The target is an XRE family transcriptional regulator from Morganellaceae.

Target sequence: MQSSDRLRIEREKLGLTQIEIAKTCGVSYRTYCDYEAGKTEPKASFFAQLDEMGADVLFILTGQYSAKSNISVEEQKLIENYRAMSEESRLNMQAVGNVFAQSTSGKRIKNG

Starting nanobody, numbered sequentially along the chain: QVQLVESGGGMVQPGGSLRLSCAASGFTISYHAMSWVRRAPGKGPEWVSYIIGRSGITDYADSVKGRFTISRDNAKNTLYLQMNSLKPEDTALYYCARRVIRDGDEIYDIWGQGTQVTVSS

Structure prediction before any mutation:
Amino acid sequence: MQSSDRLRIEREKLGLTQIEIAKTCGVSYRTYCDYEAGKTEPKASFFAQLDEMGADVLFILTGQYSAKSNISVEEQKLIENYRAMSEESRLNMQAVGNVFAQSTSGKRIKNG
Amino acid sequence: QVQLVESGGGMVQPGGSLRLSCAASGFTISYHAMSWVRRAPGKGPEWVSYIIGRSGITDYADSVKGRFTISRDNAKNTLYLQMNSLKPEDTALYYCARRVIRDGDEIYDIWGQGTQVTVSS
Repeated sequence: MQSSDRLRIEREKLGLTQIEIAKTCGVSYRTYCDYEAGKTEPKASFFAQLDEMGADVLFILTGQYSAKSNISVEEQKLIENYRAMSEESRLNMQAVGNVFAQSTSGKRIKNG
Repeated sequence: QVQLVESGGGMVQPGGSLRLSCAASGFTISYHAMSWVRRAPGKGPEWVSYIIGRSGITDYADSVKGRFTISRDNAKNTLYLQMNSLKPEDTALYYCARRVIRDGDEIYDIWGQGTQVTVSS
């Protein structure tokens, strides 16, 4: 599967026709169709637009889904809260997280 | 879980106005093509309007052009339909729906429960 095929997959997932995505990205319909046919490669700025539109650009370019595609709603909330914390609070949260993770792995983490 | 919930329907007199809302959860509405579709009594579904992608390009059925305005608030993940100059023929159950494409075919994969709009004197 080529990157051009993965571009089609991401467009269809977003529910956009080739005409609509071309219009949204400011390229001609023919230019966009050439991208999906693998005839020409898009510029980096085009992929930046796709990212802002919610396409998985890492998947398009590499075949591997981005981490954001695999993060649950609960995990996203934890990440957002973590990023809003002070540096000191983040370090404390890391220490607490390490302790709880060790207890579930079957290793005694309460030796300290 | 992905979900669409419509609200804002009701009874109005001809010439009146209503604003419908569609709250989305489990996905980002500004990434997708979102539509309003209506079903009048005894009739099949009729496409009303869409708004697409982050560009926000819109289109309308001829029967509602100039009277209805589709919009969204991306911060609230909510789609709107402002309906002005309402007519008895606008009486219908109004749904919001998300469009996907499957093997080149345009389909609506997520629907709300609908909100009733009744225009009568």

All structures and binding changes described here were computed, and none was measured.

## Variant 1: Y31A/R54N

Y31A/R54N was predicted to bind far more weakly than the starting design. In the binder, Y31 of CDR1 had rested on target M53 and G54, while R54 of CDR2 lay against target E52 and M53 and hydrogen-bonded to the E52 backbone. The variant had no reliable pose, perhaps because shortening both side chains removed too much contact with one patch.

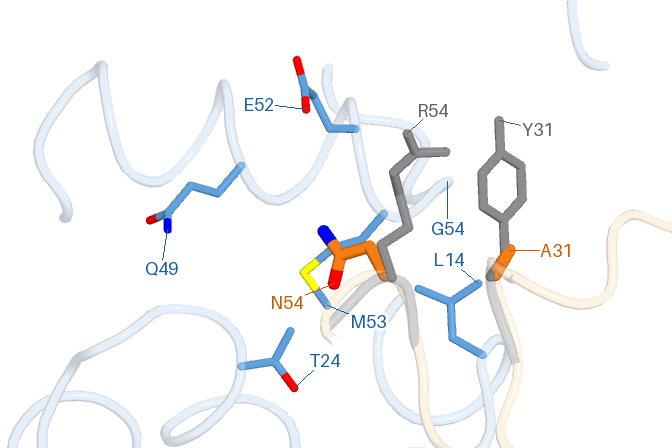
Y31A/R54N laid onto the starting pose, with old side chains gray, new ones orange, and target residues, including E52, M53 and G54, blue. In every panel, a dashed line is a polar contact in that particular model; some don't hold up in repeat predictions, and the text doesn't count them.

## Variant 2: H32Y/R54K

H32Y/R54K ranked worse than the start. The CDR1 tyrosine met target L14 as the histidine had, and the lysine preserved both the positive charge and the hydrogen bond to the target E52 backbone. The contacts did not explain the loss.

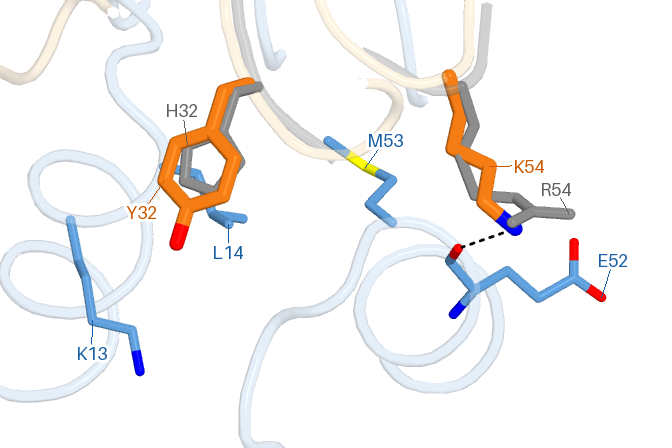
H32Y/R54K beside target L14, E52 and M53.

## Variant 3: H32Q/I57H

H32Q/I57H was predicted to diminish binding. Binder position 32 let go of target L14, and position 57 in CDR2 traded packing against target K23 for a hydrogen bond to T24. The pose shifted, bringing binder Y50 to target L16 and S55 to target M53, but pulling binder Y31 and I52 from their partners. The new contacts apparently did not repay the old.

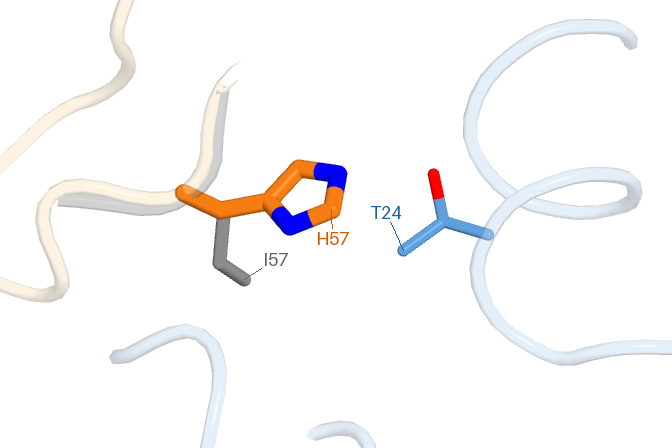
I57H near target T24, with the old binder laid onto the new pose.

## Variant 4: Y31A/D103N

Y31A/D103N gave a large predicted loss, with no dependable pose. Binder D103 in CDR3 had only grazed target E12, whereas the Y31 ring had covered target M53 and G54. Losing the ring seemed the likelier cause, as variant 1 shared that mutation, though neither isolated it.

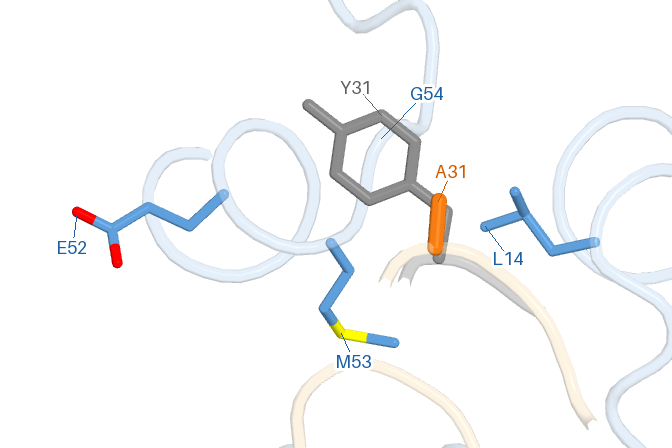
Y31A laid onto the starting pose near target M53 and G54.

## Variant 5: Y31D/H32Y

The CDR1 pair Y31D/H32Y was predicted to bind worse and could not be placed with confidence. The original residues had met target M53, G54 and L14, a largely nonpolar surface that would plausibly suit a ring better than a short, charged aspartate.

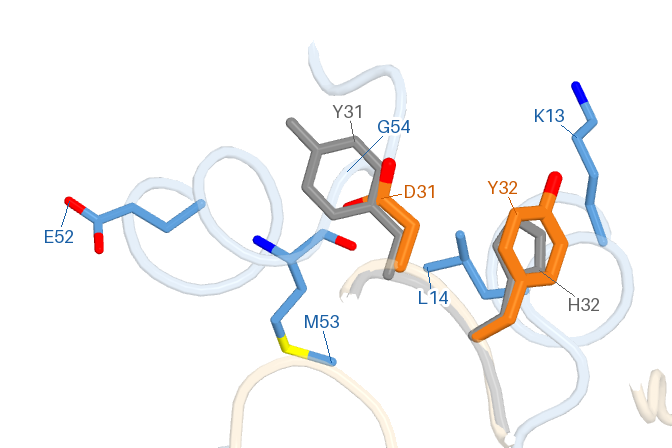
Y31D/H32Y laid onto the starting pose near target L14, M53 and G54.

## Variant 6: I52L/I101V/G104N

I52L/I101V/G104N was predicted to bind more tightly and became the incumbent. In CDR2, position 52 moved from target E20 to L16, a more natural partner for an aliphatic side chain. In CDR3, positions 101 and 104 gave up backbone hydrogen bonds to target E12, but V101 stayed against target G15, L16 and T17. N104, bringing an amide where glycine had no side chain, hydrogen-bonded to both the backbone and side chain of target Q18.

The pose also shifted. Binder Y50 settled onto target L16 and E20, S55 bonded to the target M53 backbone, and Y31 left target M53 and G54. No single mutation could be credited with the gain.

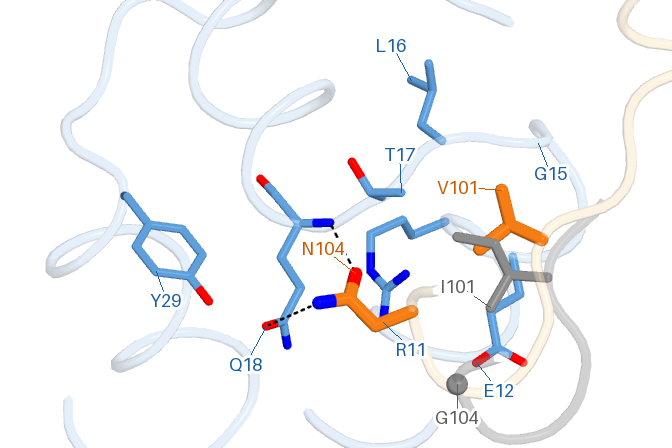
I101V/G104N with target E12, G15, L16, T17 and Q18.

## Variant 7: Y31D/N104D

Y31D/N104D left predicted binding about unchanged and was not kept. Binder D104 lost the hydrogen bond to the target Q18 side chain, retained the backbone one and added a salt bridge to target R11, perhaps an even trade. Binder position 31 lost its contact with target V73, suggesting that the ring mattered less in this pose.

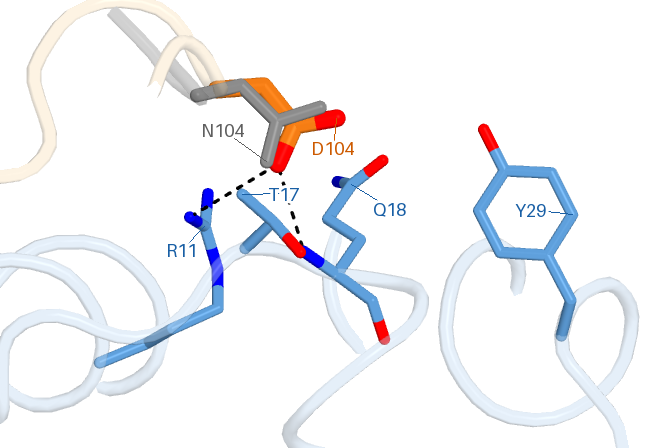
N104D beside target R11, T17 and Q18.

## Variant 8: I29F/D105E

I29F/D105E ranked better and was carried forward. Position 29 in CDR1 had no stable target contact before or after, and the longer glutamate in CDR3 merely brushed target T17. An effect on loop shape was possible, but the contacts offered no explanation.

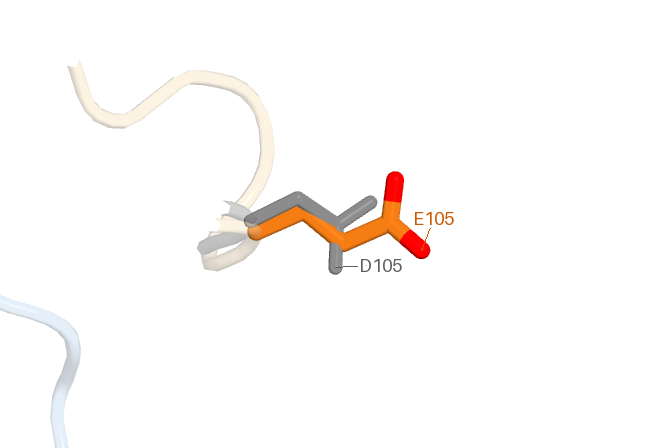
D105E, with no target residue close enough to be drawn.

## Variant 9: Y31W/N104P

Y31W/N104P was predicted to bind more weakly than the incumbent. The binder's ring at 31 moved from target V73 to S72. Proline, which cannot donate a hydrogen bond, lost the bonds to target Q18, a plausible cost. Neighbouring binder D103 exchanged its backbone bond to target E12 for a salt bridge with target R8.

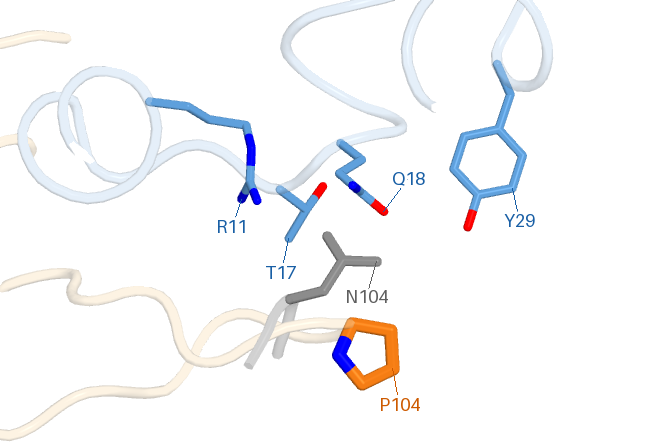
N104P near target T17 and Q18.

## Variant 10: Y50M/S55H/N104Q

Y50M/S55H/N104Q ranked far worse. It altered three of the binder's footholds at once: Y50 on target L16 and E20, S55 on target M53, and N104 on target Q18. Without a trustworthy pose, the loss could not be apportioned among them.

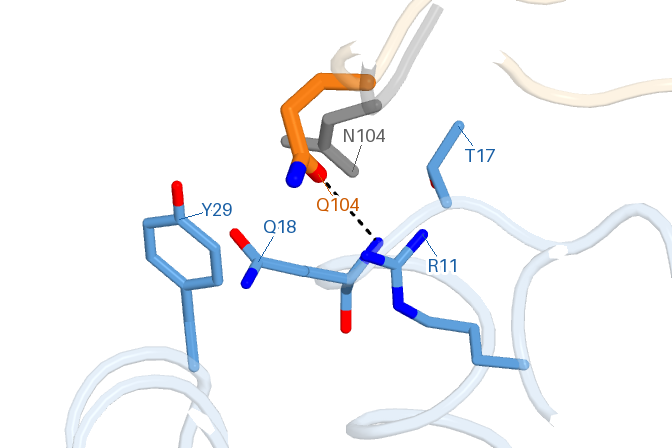
N104Q with target R11, T17, Q18 and Y29.

## Variant 11: Y31D/E106V

Y31D/E106V was predicted to boost binding and became the incumbent. Binder E106 in CDR3 had sat near target E20, acid against acid, whereas the neutral valine lightly touched target T17 and E20. Binder D31 gave up target V73 and only grazed K13. Relief of charge repulsion was the likeliest explanation, although E106V was not tested alone.

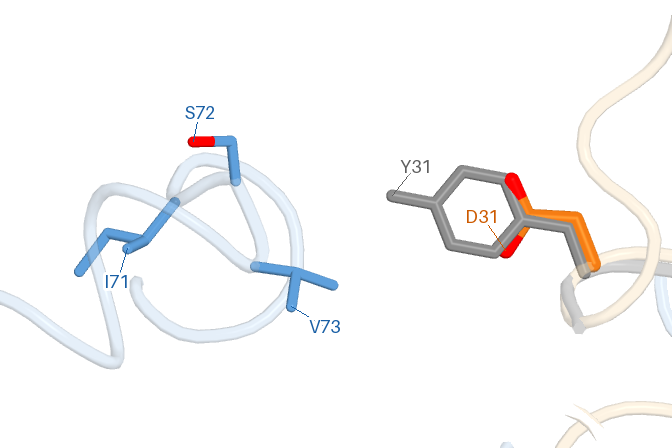
Y31D with target I71, S72 and V73.

## Variant 12: V101S/V106P

V101S/V106P brought a predicted loss. Binder S101 gained hydrogen bonds to target R11 and the backbones of E12 and L16, but no longer lay against T17, which P106 only skimmed. Polar groups must shed water to make such bonds, so these may not have replaced valine's packing. The proline may also have strained CDR3.

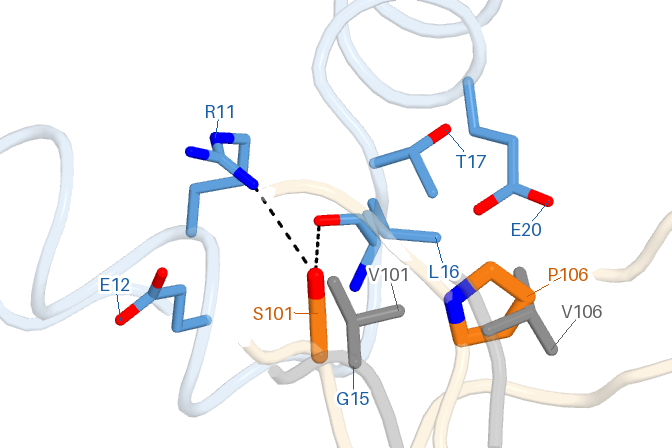
V101S/V106P with target R11, E12, L16 and T17.

## Variant 13: Y50T/S55M

The CDR2 pair Y50T/S55M was predicted to bind far worse. Threonine did not reach target L16 and E20 as the ring had. Methionine spread over target E52, M53 and G54, but lost serine's hydrogen bond to the M53 backbone. Binder I57 also left target T24, and the salt bridge from binder D59 to target K23 broke, suggesting a wider loosening of CDR2.

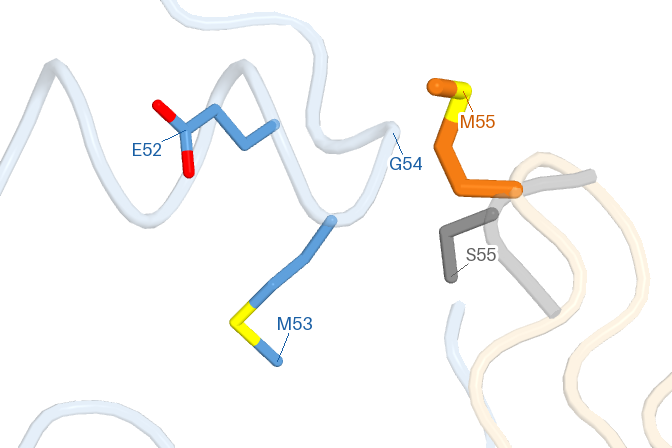
S55M beside target E52, M53 and G54.

## Variant 14: D59S/V101G

D59S/V101G ranked worse. Serine removed the CDR2 salt bridge to target K23, and glycine made only glancing contacts where valine had rested on target G15, L16 and T17. CDR3 found new bonds to target R8 and R11, but N104 lost its bonds to target Q18. The valine may therefore have helped position the loop.

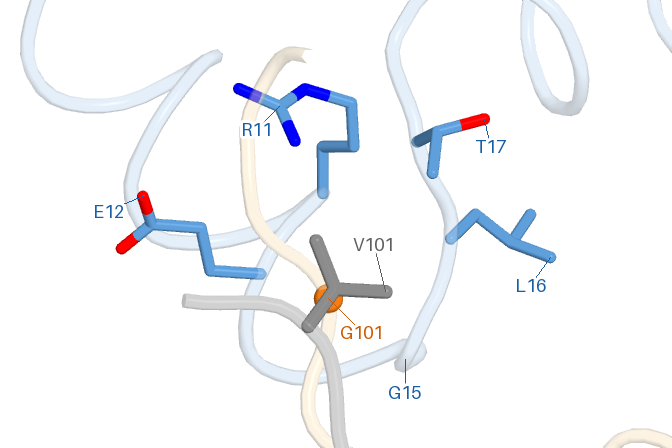
V101G near target G15, L16 and T17.

## Variant 15: Y50M/R99H/V101Y

Y50M/R99H/V101Y was predicted to diminish binding sharply and yielded no reliable pose. R99 in CDR3 had hydrogen-bonded to the target G15 backbone and paired with target E20, which a shorter, mostly neutral histidine would struggle to do. Losing the ring at 50 and adding bulk at 101 could also have disturbed packing around target L16.

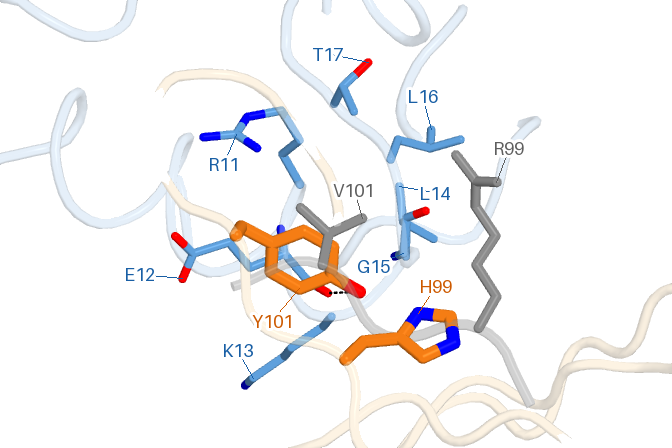
R99H/V101Y with target E12, G15, L16 and T17.

## Variant 16: Y50T/R99K/N104Y

Y50T/R99K/N104Y produced a large predicted loss. Lysine kept arginine's interactions with target G15 and E20, which pointed to the other mutations. Binder T50 lost hold of target L16 and E20, while Y104 leaned on target R8 and Q18 and made a backbone bond to E12, but lacked asparagine's hydrogen bonds to Q18.

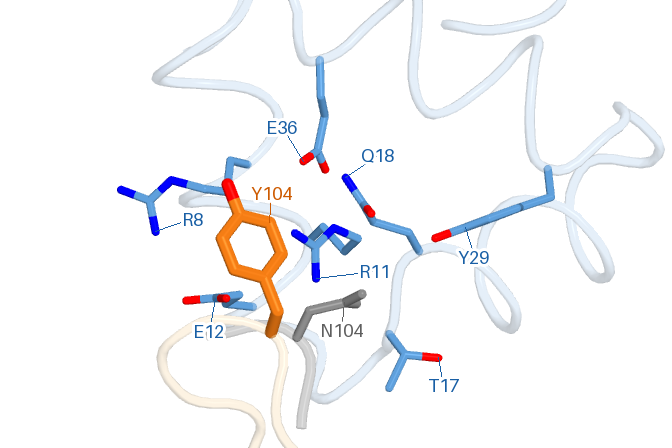
N104Y beside target R8, E12 and Q18.

## Variant 17: Y50S/L52Y

Y50S/L52Y was predicted to bind much more weakly. The small serine lost contact with target L16 and E20, while the new tyrosine lay against target G15 and L16. A ring at binder position 52 apparently could not stand in for one at 50.

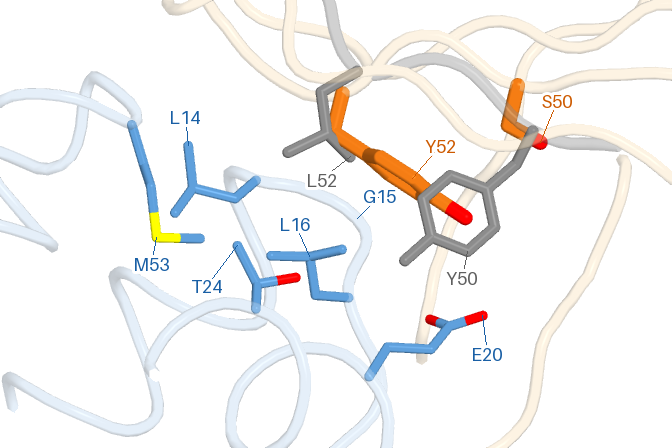
Y50S/L52Y with target G15, L16 and E20.

## Variant 18: Y50P/R99N

Y50P/R99N ranked far worse, and its pose was uncertain. Both original binder residues had engaged target E20, one by packing and one by charge, and neither replacement offered the same reach. Proline may also have distorted the strand leading into the CDR2 loop.

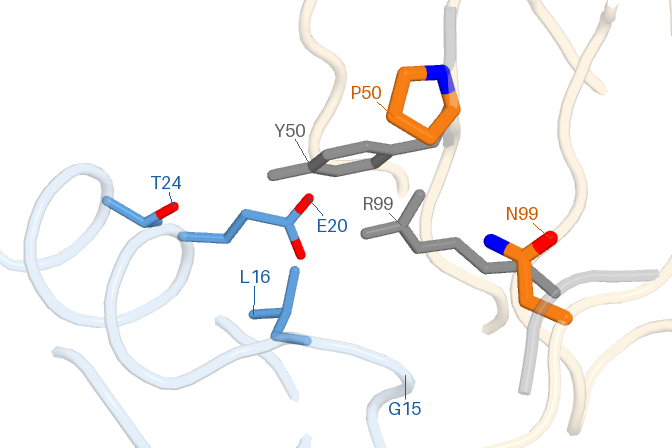
Y50P/R99N laid onto the incumbent's pose near target G15, L16 and E20.

## Variant 19: I57V/N104D

I57V/N104D ranked about level with the incumbent, which was retained. The shorter V57 kept target M53 but lost T24, while binder L52 picked up target L14 and M53. As in variant 7, D104 swapped a hydrogen bond to target Q18 for a salt bridge to target R11. The exchanges seemed to balance.

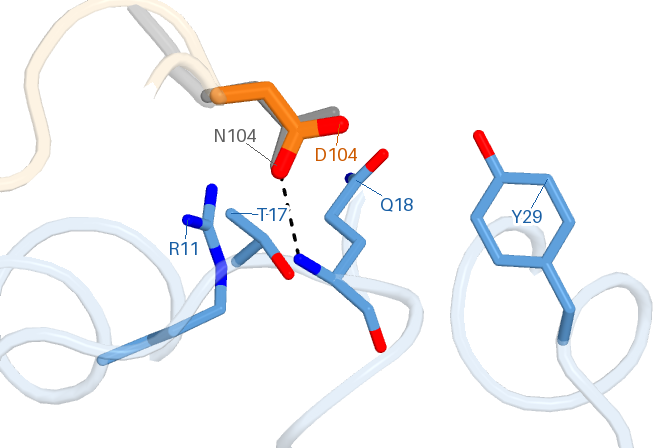
N104D with target R11, T17 and Q18.

## What the target wants

The best design was variant 11, carrying I29F/Y31D/I52L/I101V/G104N/D105E/E106V, and it was predicted to bind far better than the start.

Final sequence: QVQLVESGGGMVQPGGSLRLSCAASGFTFSDHAMSWVRRAPGKGPEWVSYILGRSGITDYADSVKGRFTISRDNAKNTLYLQMNSLKPEDTALYYCARRVVRDNEVIYDIWGQGTQVTVSS

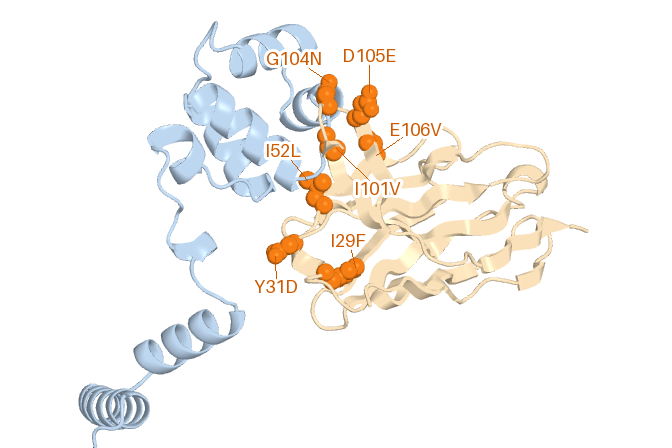
The final complex, with the target pale blue, the binder pale orange and side chains that differ from the start as orange spheres.

CDR2 and CDR3 carried the confidently modelled final interface. In CDR2, the predictions favored tyrosine at 50 against target L16 and E20: every variant that replaced it ranked far worse, though always alongside other mutations. Around it they favored aliphatic residues at 52 and 57 for target L16 and M53, a small hydrogen-bonding residue at 55 for the target M53 backbone, and an acid at 59 facing target K23.

In CDR3, they favored a long, positive side chain at 99 to span target G15 and E20, a compact hydrophobic one at 101 over target G15 to T17, and asparagine or aspartate at 104 beside target Q18. Tyrosine at 31 in CDR1 appeared important only in the starting pose.

The predictions argued against an acid at binder position 106 near target E20, against trimming the side chains at 50 or 101, and against proline or larger residues at 104. New hydrogen bonds or salt bridges did not by themselves bring a predicted gain when established contacts along target G15 to E20 were given up for them.